Student: The target is an ABC transporter ATP-binding protein from Eubacteriales.

Target sequence: MGDYALTTSKLCKYYGQNQILENVTMSVPSKSIYGLVGENGAGKTTLFRILAGLSKPSSGTFSIMQSVSLQELSEARRRIGFMIEMPALYPDMTVLQNIFVQQIQYNGHKDASKAISVLQIVGLDTQQNKKARHLSLGMKQRLALAIALLNDPEILILDEPINGLDPMGIVEIRELLLSLNQTNGITIVISSHILSELEHIATHYGFLHNGKLLREVSSSSIPQSSDGLEGFYKDMLEGGK

Starting minibinder: MSFEEKLEKLVEEFMQAKNEEQAKKISRKLHDLIRRFLYSRDDGEDDDEEIKKDKRAYRKIILKLYKKLNQ

A model of the two together, with the target as the first chain:
Amino acid sequence: MGDYALTTSKLCKYYGQNQILENVTMSVPSKSIYGLVGENGAGKTTLFRILAGLSKPSSGTFSIMQSVSLQELSEARRRIGFMIEMPALYPDMTVLQNIFVQQIQYNGHKDASKAISVLQIVGLDTQQNKKARHLSLGMKQRLALAIALLNDPEILILDEPINGLDPMGIVEIRELLLSLNQTNGITIVISSHILSELEHIATHYGFLHNGKLLREVSSSSIPQSSDGLEGFYKDMLEGGK
Amino acid sequence: MSFEEKLEKLVEEFMQAKNEEQAKKISRKLHDLIRRFLYSRDDGEDDDEEIKKDKRAYRKIILKLYKKLNQ
């Protein structure tokens, strides 16, 4: 019996006639870094949106920190920080003002001390007066992560958080995520199509293909061979072991 | 009641809250309403005109609330 931050059971999602997720049963251990492996179009973003409460499943169930009822899930989801697609930023407002808008949406008030604190964590505090329209992609990614951290989440759901970053940015975000997990005990669910980056940080993997979660494994189950995680995934798709 | 009317009502109630506890209660209702609005963003379908209308109302009303709180 594991202590799970998130579970799903036979989760399905349709958009019109197209089935995007088919009977997804998933278990994310508490305080893990769970790497969701899959190609673009496999259903990763759809699954993350359902877990984050941005979309409803068509059928199936899920739990968040043992919460299953609609009322309990509403409260539990307030403890989820997410970075799924770029947040809708106000381009004429500064970095700090965009954080304030998010705080008002979540909490009904500003908290400048907290806003500056999350900007410091992601390395954007010196850019707090820069208008959002002038942010680089890397700065926008850091702002999205700061927004995900605003309410001291117990769970982070991050869809392609390193996409579009330069090599130094990737290292910096990777080290931040490790620190949040190891020091703060935050459970992290993360996707990346750059599988070597998942291998640096993930403690567990889920393999999603064509809307089906084929397998979940501990990172210790991945061979130390030169192909690593990529080879393991490829073998799984080809009907290998 | 339409999404826009529900949101405007909650924003007015928030602005009229008498203490921090009442403001927090209304804030939770606002968050729940906003989250339910986001459920209308199904990834596999184009937004229809009703969804586009609700998104415009959402952005306008939240920006108005922000401006009032900074006056």
């Amino acid at each position: 019996m594991g202590d799970y931050a998130l579970t799903t059971s036979k989760l399905c999602k349709y958009y019109g006639q197209n089935q995007i997720l088919e009977n997804v049963t998933m278990s994310v251990p508490s305080k893990s870094i769970y790497g969701l492996v899959g190609e673009n179009g496999a259903g990763k973003t759809t699954l993350f949106r359902i877990l984050a409460g941005l979309s409803k499943p068509s059928s199936g169930t899920f739990s968040i920190m043992q919460s299953v009822s609609l009322q309990e899930l509403s409260e539990a989801r307030r403890r989820i920080g997410f970075m799924i697609e770029m947040p809708a930023l106000y381009p004429d407002m500064t970095v700090l003002q965009n954080i304030f808008v998010q705080q008002i949406q979540y909490n009904g008030h500003k908290d400048a001390s907290k806003a500056i604190s999350v900007l410091q964590i992601v390395g954007l505090d010196t850019q707090q007066n820069k208008k959002a329209r002038h942010l680089s992609l890397g700065m926008k990614q850091r702002l999205a992560l700061a927004i995900a951290l605003l309410n001291d989440p117990e769970i982070l759901i991050l869809d392609e958080p390193i996409n579009g970053l330069d090599p130094m940015g990737i290292v910096e975000i990777r080290e931040l995520l490790l620190s949040l997990n190891q020091t703060n005990g935050i459970t992290i669910v993360i996707s990346s199509h750059i599988l070597s980056e998942l291998e640096h940080i993930a403690t567990h993997y889920g393999f999603l293909h064509n809307g089906k979660l084929l397998r979940e494994v501990s990172s210790s189950s991945i061979p130390q061979s030169s192909d690593g995680l990529e080879g393991f995934y490829k073998d799984m798709l080809e009907g290998g072991k | 009641m339409s999404f826009e009317e529900k949101l405007e009502k909650l924003v007015e109630e928030f602005m009229q809250a008498k203490n921090e506890e009442q403001a927090k209660k209304i804030s939770r209702k606002l968050h729940d309403l906003i989250r339910r609005f986001l459920y209308s963003r199904d990834d596999g379908e184009d937004d229809d005109e009703e969804i586009k209308k609700d998104k415009r109302a959402y952005r306008k009303i939240i920006l108005k609330l922000y401006k009032k709180l900074n006056q």

All structures and binding outcomes here are computed rather than measured.

Tell me if R28H+R59M compromises predicted binding.

Tutor: It doesn't; the prediction strengthens. On binder helix 2, R28 forms a salt bridge with target E75 but sits near the positive R78. H28 gives up that bridge and instead hydrogen-bonds to and rests against R78, plausibly relieving repulsion. On helix 3, R59 only grazes target A88 and Y90, whereas M59 settles against both and makes a backbone hydrogen bond to Y90. Either edit could be responsible, and both carry forward.

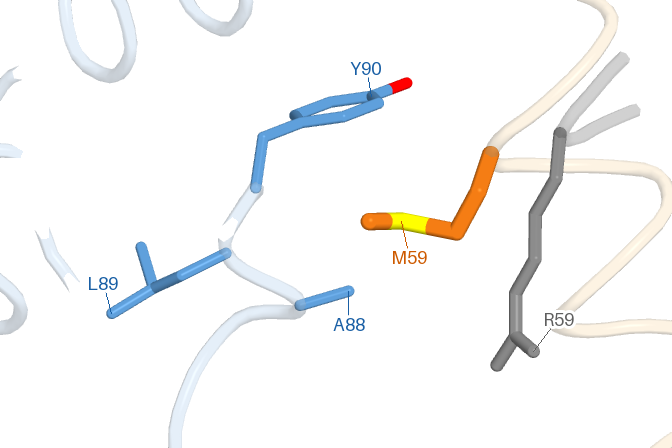
R59M beside target A88, L89 and Y90, with the old side chain gray, the new one orange and target residues blue. The close-ups each come from a single predicted structure, whose polar contacts are dashed; the text counts only contacts that most of the models share.

Student: Should S27A+Y39R+D43E+L69A go into the next round?

Tutor: No; it seems to undermine predicted binding badly. Beforehand, binder S27 hydrogen-bonds to the backbone of target Y106, Y39 lies against target L54 and E85, L69 meets target I104, and D43 has no steady contact. The variant cannot be placed reliably. Losing the serine hydroxyl or leucine bulk may matter, but no edit is isolated.

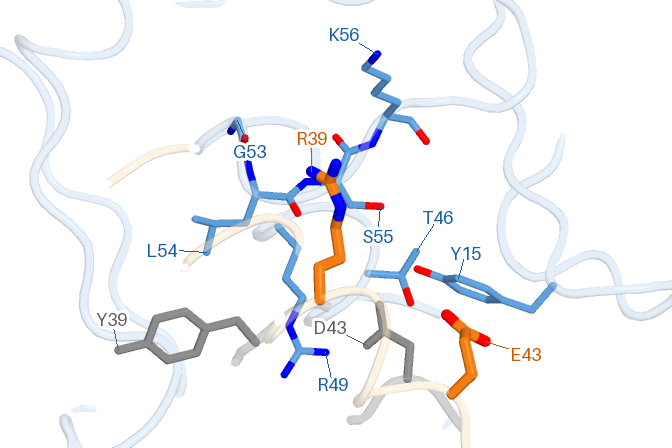
Y39R and D43E, overlaid on the earlier pose, near target Y15, R49 and L54.

Student: Summarise the predicted binding consequence of Y58R+L65T+Y66F+L69I.

Tutor: Greatly reduced binding is expected. These all lie on binder helix 3, where Y58 hydrogen-bonds to target Q105, L65 and L69 touch target I104, and Y66 covers target M93, F100, V101 and I104. No dependable complex emerges, so I can only infer that this largely hydrophobic surface fits the original side chains better.

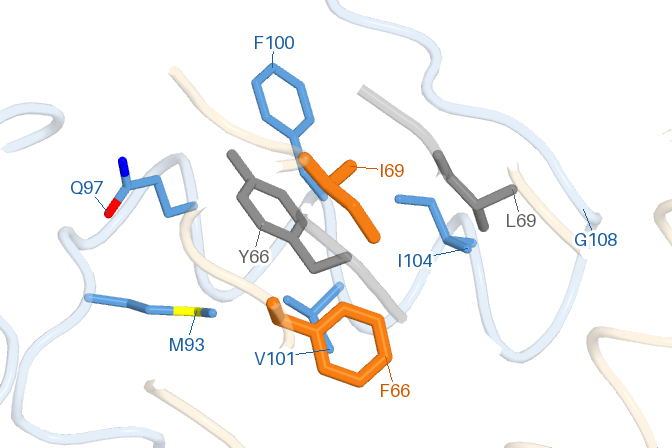
Y66F and L69I near target M93, F100, V101 and I104.

Student: If the binder carried A23R+H31M+R35A+Y39R, would its modelled binding get stronger?

Tutor: Yes, it is predicted to get stronger. Along binder helix 2, R23 reaches target G108, where alanine has no steady contact. M31 keeps histidine's contact with target Y106 and adds Q105. A35 gives up arginine's packing against target L54 and F82. R39 trades tyrosine's contacts with target R49 and E85 for a hydrogen bond to the G53 backbone, and lies along L54, S55 and K56.

All four carry forward, with credit unresolved. Y39R also appears in the unsuccessful second round, so a group's outcome is no verdict on each member.

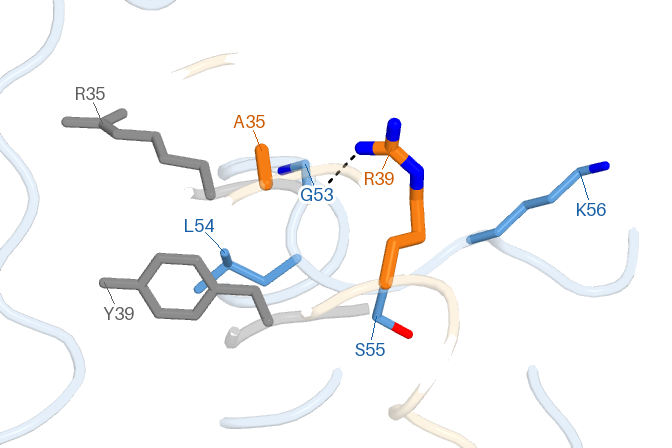
Y39R and R35A near target G53, L54, S55 and K56, with the old binder overlaid on the new pose.

Student: Does M31G+D32M+R39K+M59F weaken the predicted interaction?

Tutor: Yes, the modelled interaction weakens sharply, leaving no trustworthy pose. Binder D32 loses the carboxylate that pairs with target R78 and hydrogen-bonds to S74. Glycine removes M31's packing side chain and may loosen the helix. The other edits alter the residues facing target G53 and Y90, so several causes are possible.

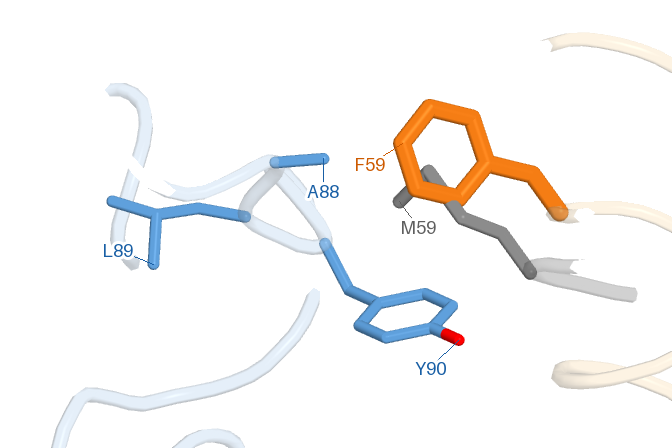
M59F, overlaid on the earlier pose, beside target A88, L89 and Y90.

Student: Is the binder expected to be worse after E20T+R23K than the best design so far?

Tutor: Yes, it is predicted to bind far worse. Binder E20 and R23 rest against target loop residues H109 and G108, respectively. Both replacements are shorter, though lysine keeps the positive charge. With no reliable placement for the variant, the contacts don't explain so large a drop.

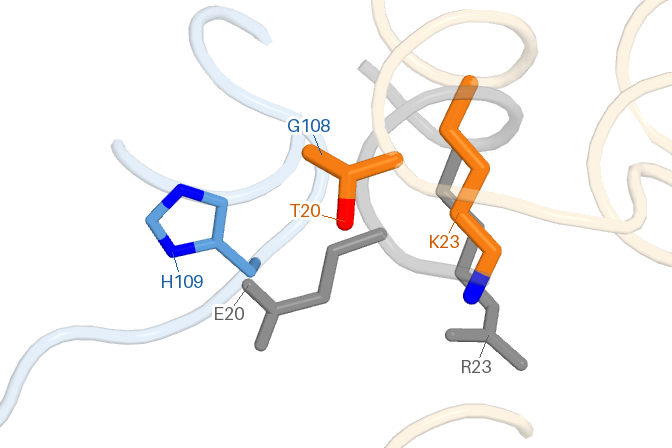
E20T and R23K beside target G108 and H109.

Student: Tell me if F14M+I62F+L63D+Y66L compromises modelled binding.

Tutor: Yes, predicted binding is severely compromised. Before the edits, binder F14 touches target G108, I62 meets target Q105, and L63 lies against target Y90 and M93. Aspartate would bring charge to that last, greasy surface, while leucine removes Y66's broad ring from the neighbouring patch. Both are plausible costs, but the new arrangement is too uncertain to tell.

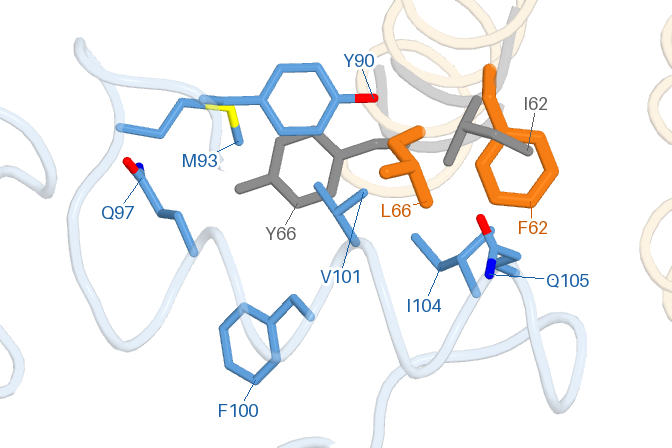
Y66L and I62F, overlaid on the earlier pose, near target Y90, M93, I104 and Q105.

Student: Should E20Y+H28W+A35S+Y66L be carried forward?

Tutor: No; it seems to undercut computed binding heavily, and no convincing pose results. Binder E20 and H28, touching target H109 and R78 respectively, become bulky aromatics, while A35 only brushes target G53 to begin with. Y66L again removes the ring, which makes it a suspect, though it comes with other edits both times.

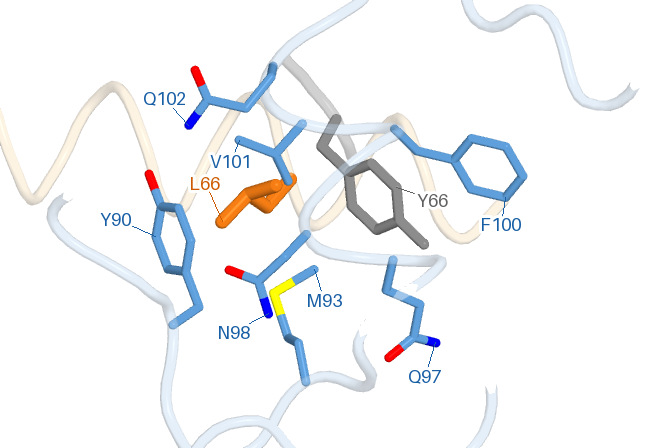
Y66L, overlaid on the earlier pose, near target M93, Q97, F100 and V101.

Student: Sum up what D42S does to predicted binding.

Tutor: Much reduced binding is expected. From a binder loop, D42 forms salt bridges with target K13 and R49 and hydrogen bonds with Y15 and S55. Serine is shorter and neutral, and the variant has no dependable placement. Since this edit stands alone, it suggests the carboxylate anchors the binder at this positive site.

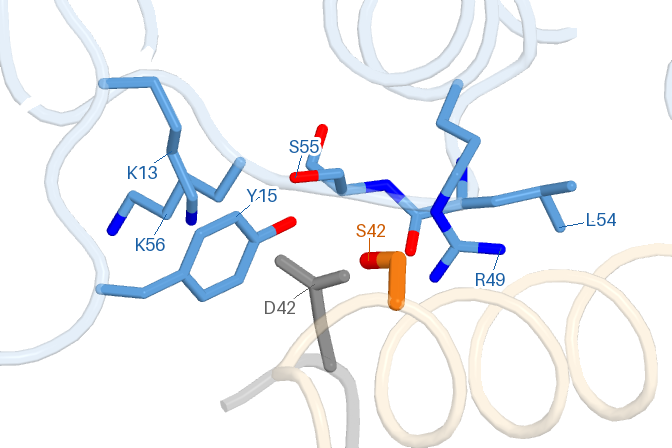
D42S, overlaid on the earlier pose, among target K13, Y15, R49 and S55.

Student: With E20N, would predicted binding get stronger?

Tutor: Yes, much stronger in the prediction, and N20 is kept. Near the start of binder helix 2, asparagine leans on target H109 just as glutamate does. A shorter, neutral amide may suit this spot better, but the unchanged contacts don't explain the gain.

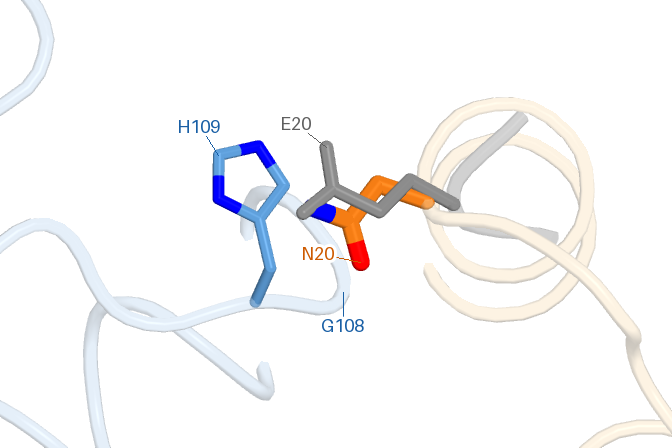
E20N beside target G108 and H109.

Student: Does K24I+L38W+I62T+L63K weaken the modelled interaction?

Tutor: Yes, it is predicted to weaken greatly. In the best design so far, binder K24 touches target N107, L38 skims target L54, I62 meets target Q105, and L63 covers target Y90 and M93. Tryptophan might crowd the interface, and lysine again puts charge at hydrophobic position 63. Without a credible new pose or separate edits, these remain guesses.

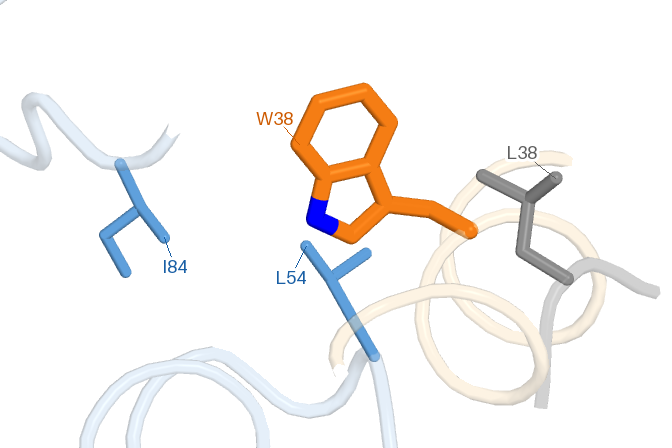
L38W, overlaid on the earlier pose, near target L54 and I84.

Student: Is N20K+S27A+L69A+N70S predicted to make a worse binder than the best design so far?

Tutor: Yes, it is expected to bind much worse, and its placement is unresolved. The edits remove binder S27's hydroxyl, which bonds to the target backbone at I104 and G108, and shorten L69 and N70, which respectively touch target I104 and hydrogen-bond to target K110. They also put a positive charge beside target H109. Any of these could contribute.

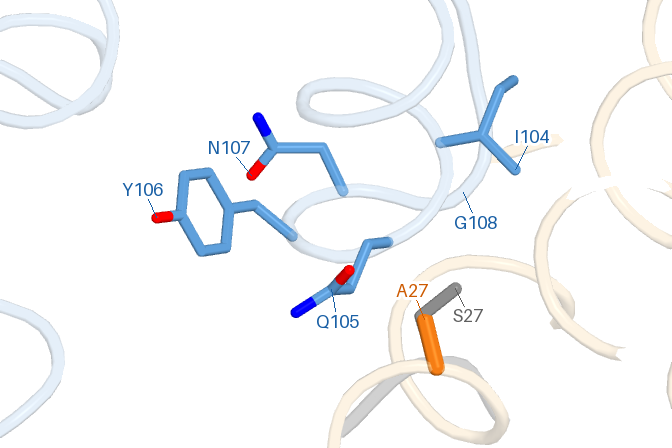
S27A near target I104, Y106, N107 and G108.

Student: Summarise the expected binding consequence of M31Y.

Tutor: Sharply reduced binding is predicted. Binder M31 nestles against target Q105 and Y106, while the tyrosine variant finds no reliable fit. Both histidine and methionine are accommodated here, so I infer that tyrosine's larger, rigid ring is too much for the space.

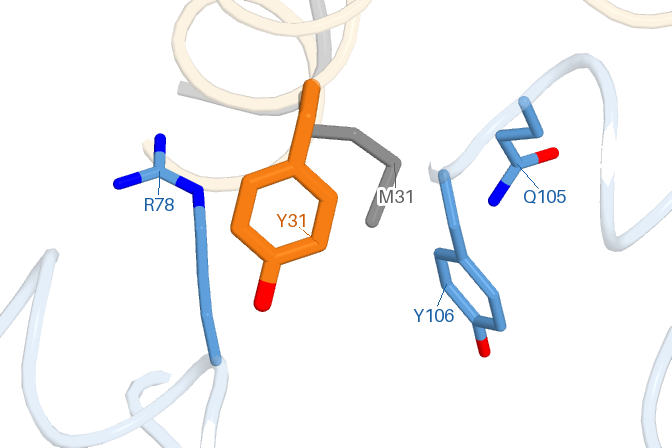
M31Y beside target R78, Q105 and Y106.

Student: If the binder carried D54Y, would computed binding get stronger?

Tutor: Yes, it is predicted to strengthen, and Y54 is kept. Neither residue at this helix 3 position steadily touches the target, and binder S27 even loses its hydrogen bond to the target G108 backbone. The contacts don't account for the improvement; an effect within the binder is possible.

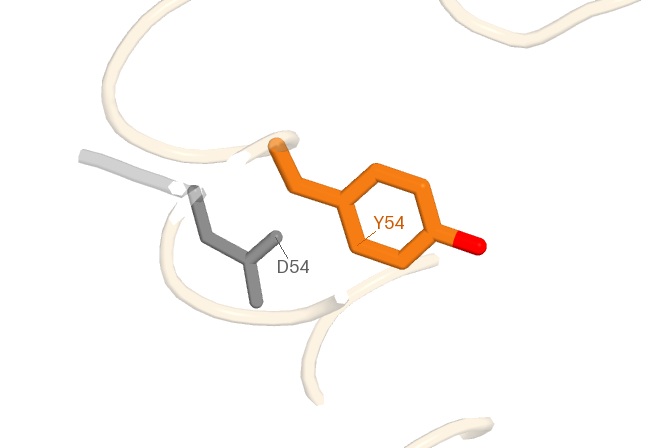
D54Y on the binder, with no target residue close enough to be drawn.

Student: Does Y66H weaken the predicted interaction?

Tutor: Yes, the modelled interaction weakens, so Y66 stays. Binder H66 still touches target M93, V101 and I104 but loses Q97 and F100. Nearby, binder M59 loses its backbone hydrogen bond to target Y90, and binder L63 no longer touches that residue, despite gains elsewhere such as binder F14 reaching target I104. The smaller, more polar ring probably covers this hydrophobic patch less well.

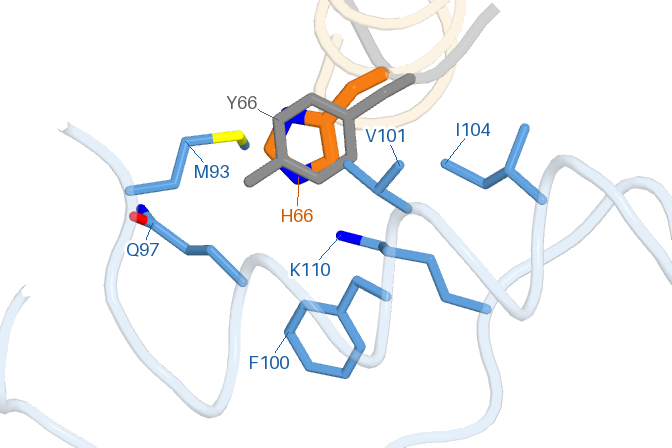
Y66H among target M93, Q97, F100, V101 and I104.

Student: Which design comes out best overall?

Tutor: The one carrying E20N+A23R+R28H+H31M+R35A+Y39R+D54Y+R59M. It is predicted to bind far better than the start, with a confidently modelled interface.

Its sequence: MSFEEKLEKLVEEFMQAKNNEQRKKISHKLMDLIARFLRSRDDGEDDDEEIKKYKRAYMKIILKLYKKLNQ

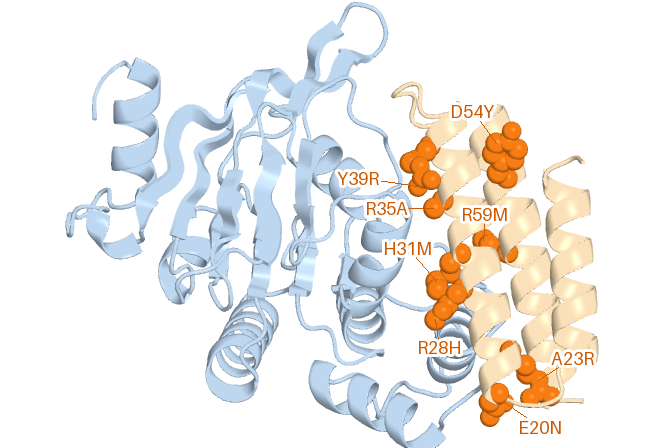
The whole final complex, with the target pale blue, the binder pale orange and side chains that differ from the start as orange spheres.

Student: What does this target want from a binder?

Tutor: The single edits give the clearest guidance. The predictions favor aspartate at binder position 42 for target K13 and R49, flexible methionine at 31 against target Q105 and Y106, and tyrosine at 66 across the target patch from M93 to I104. They also favor asparagine at 20 and tyrosine at 54, for unclear reasons.

With less certainty, they favor hydrophobic binder residues M59 and L63 at target Y90, and L65 and L69 at target I104. Polar binder residues complete the interface: H28 and D32 engage target R78, S27 and R39 bond to the target backbone, and Y58 bonds to target Q105.

The predictions argue against trading away D42's charge, placing a large aromatic at 31 or shrinking Y66. Charge at 63 and alanine at 27 or 69 also look risky, though those appear only alongside other edits.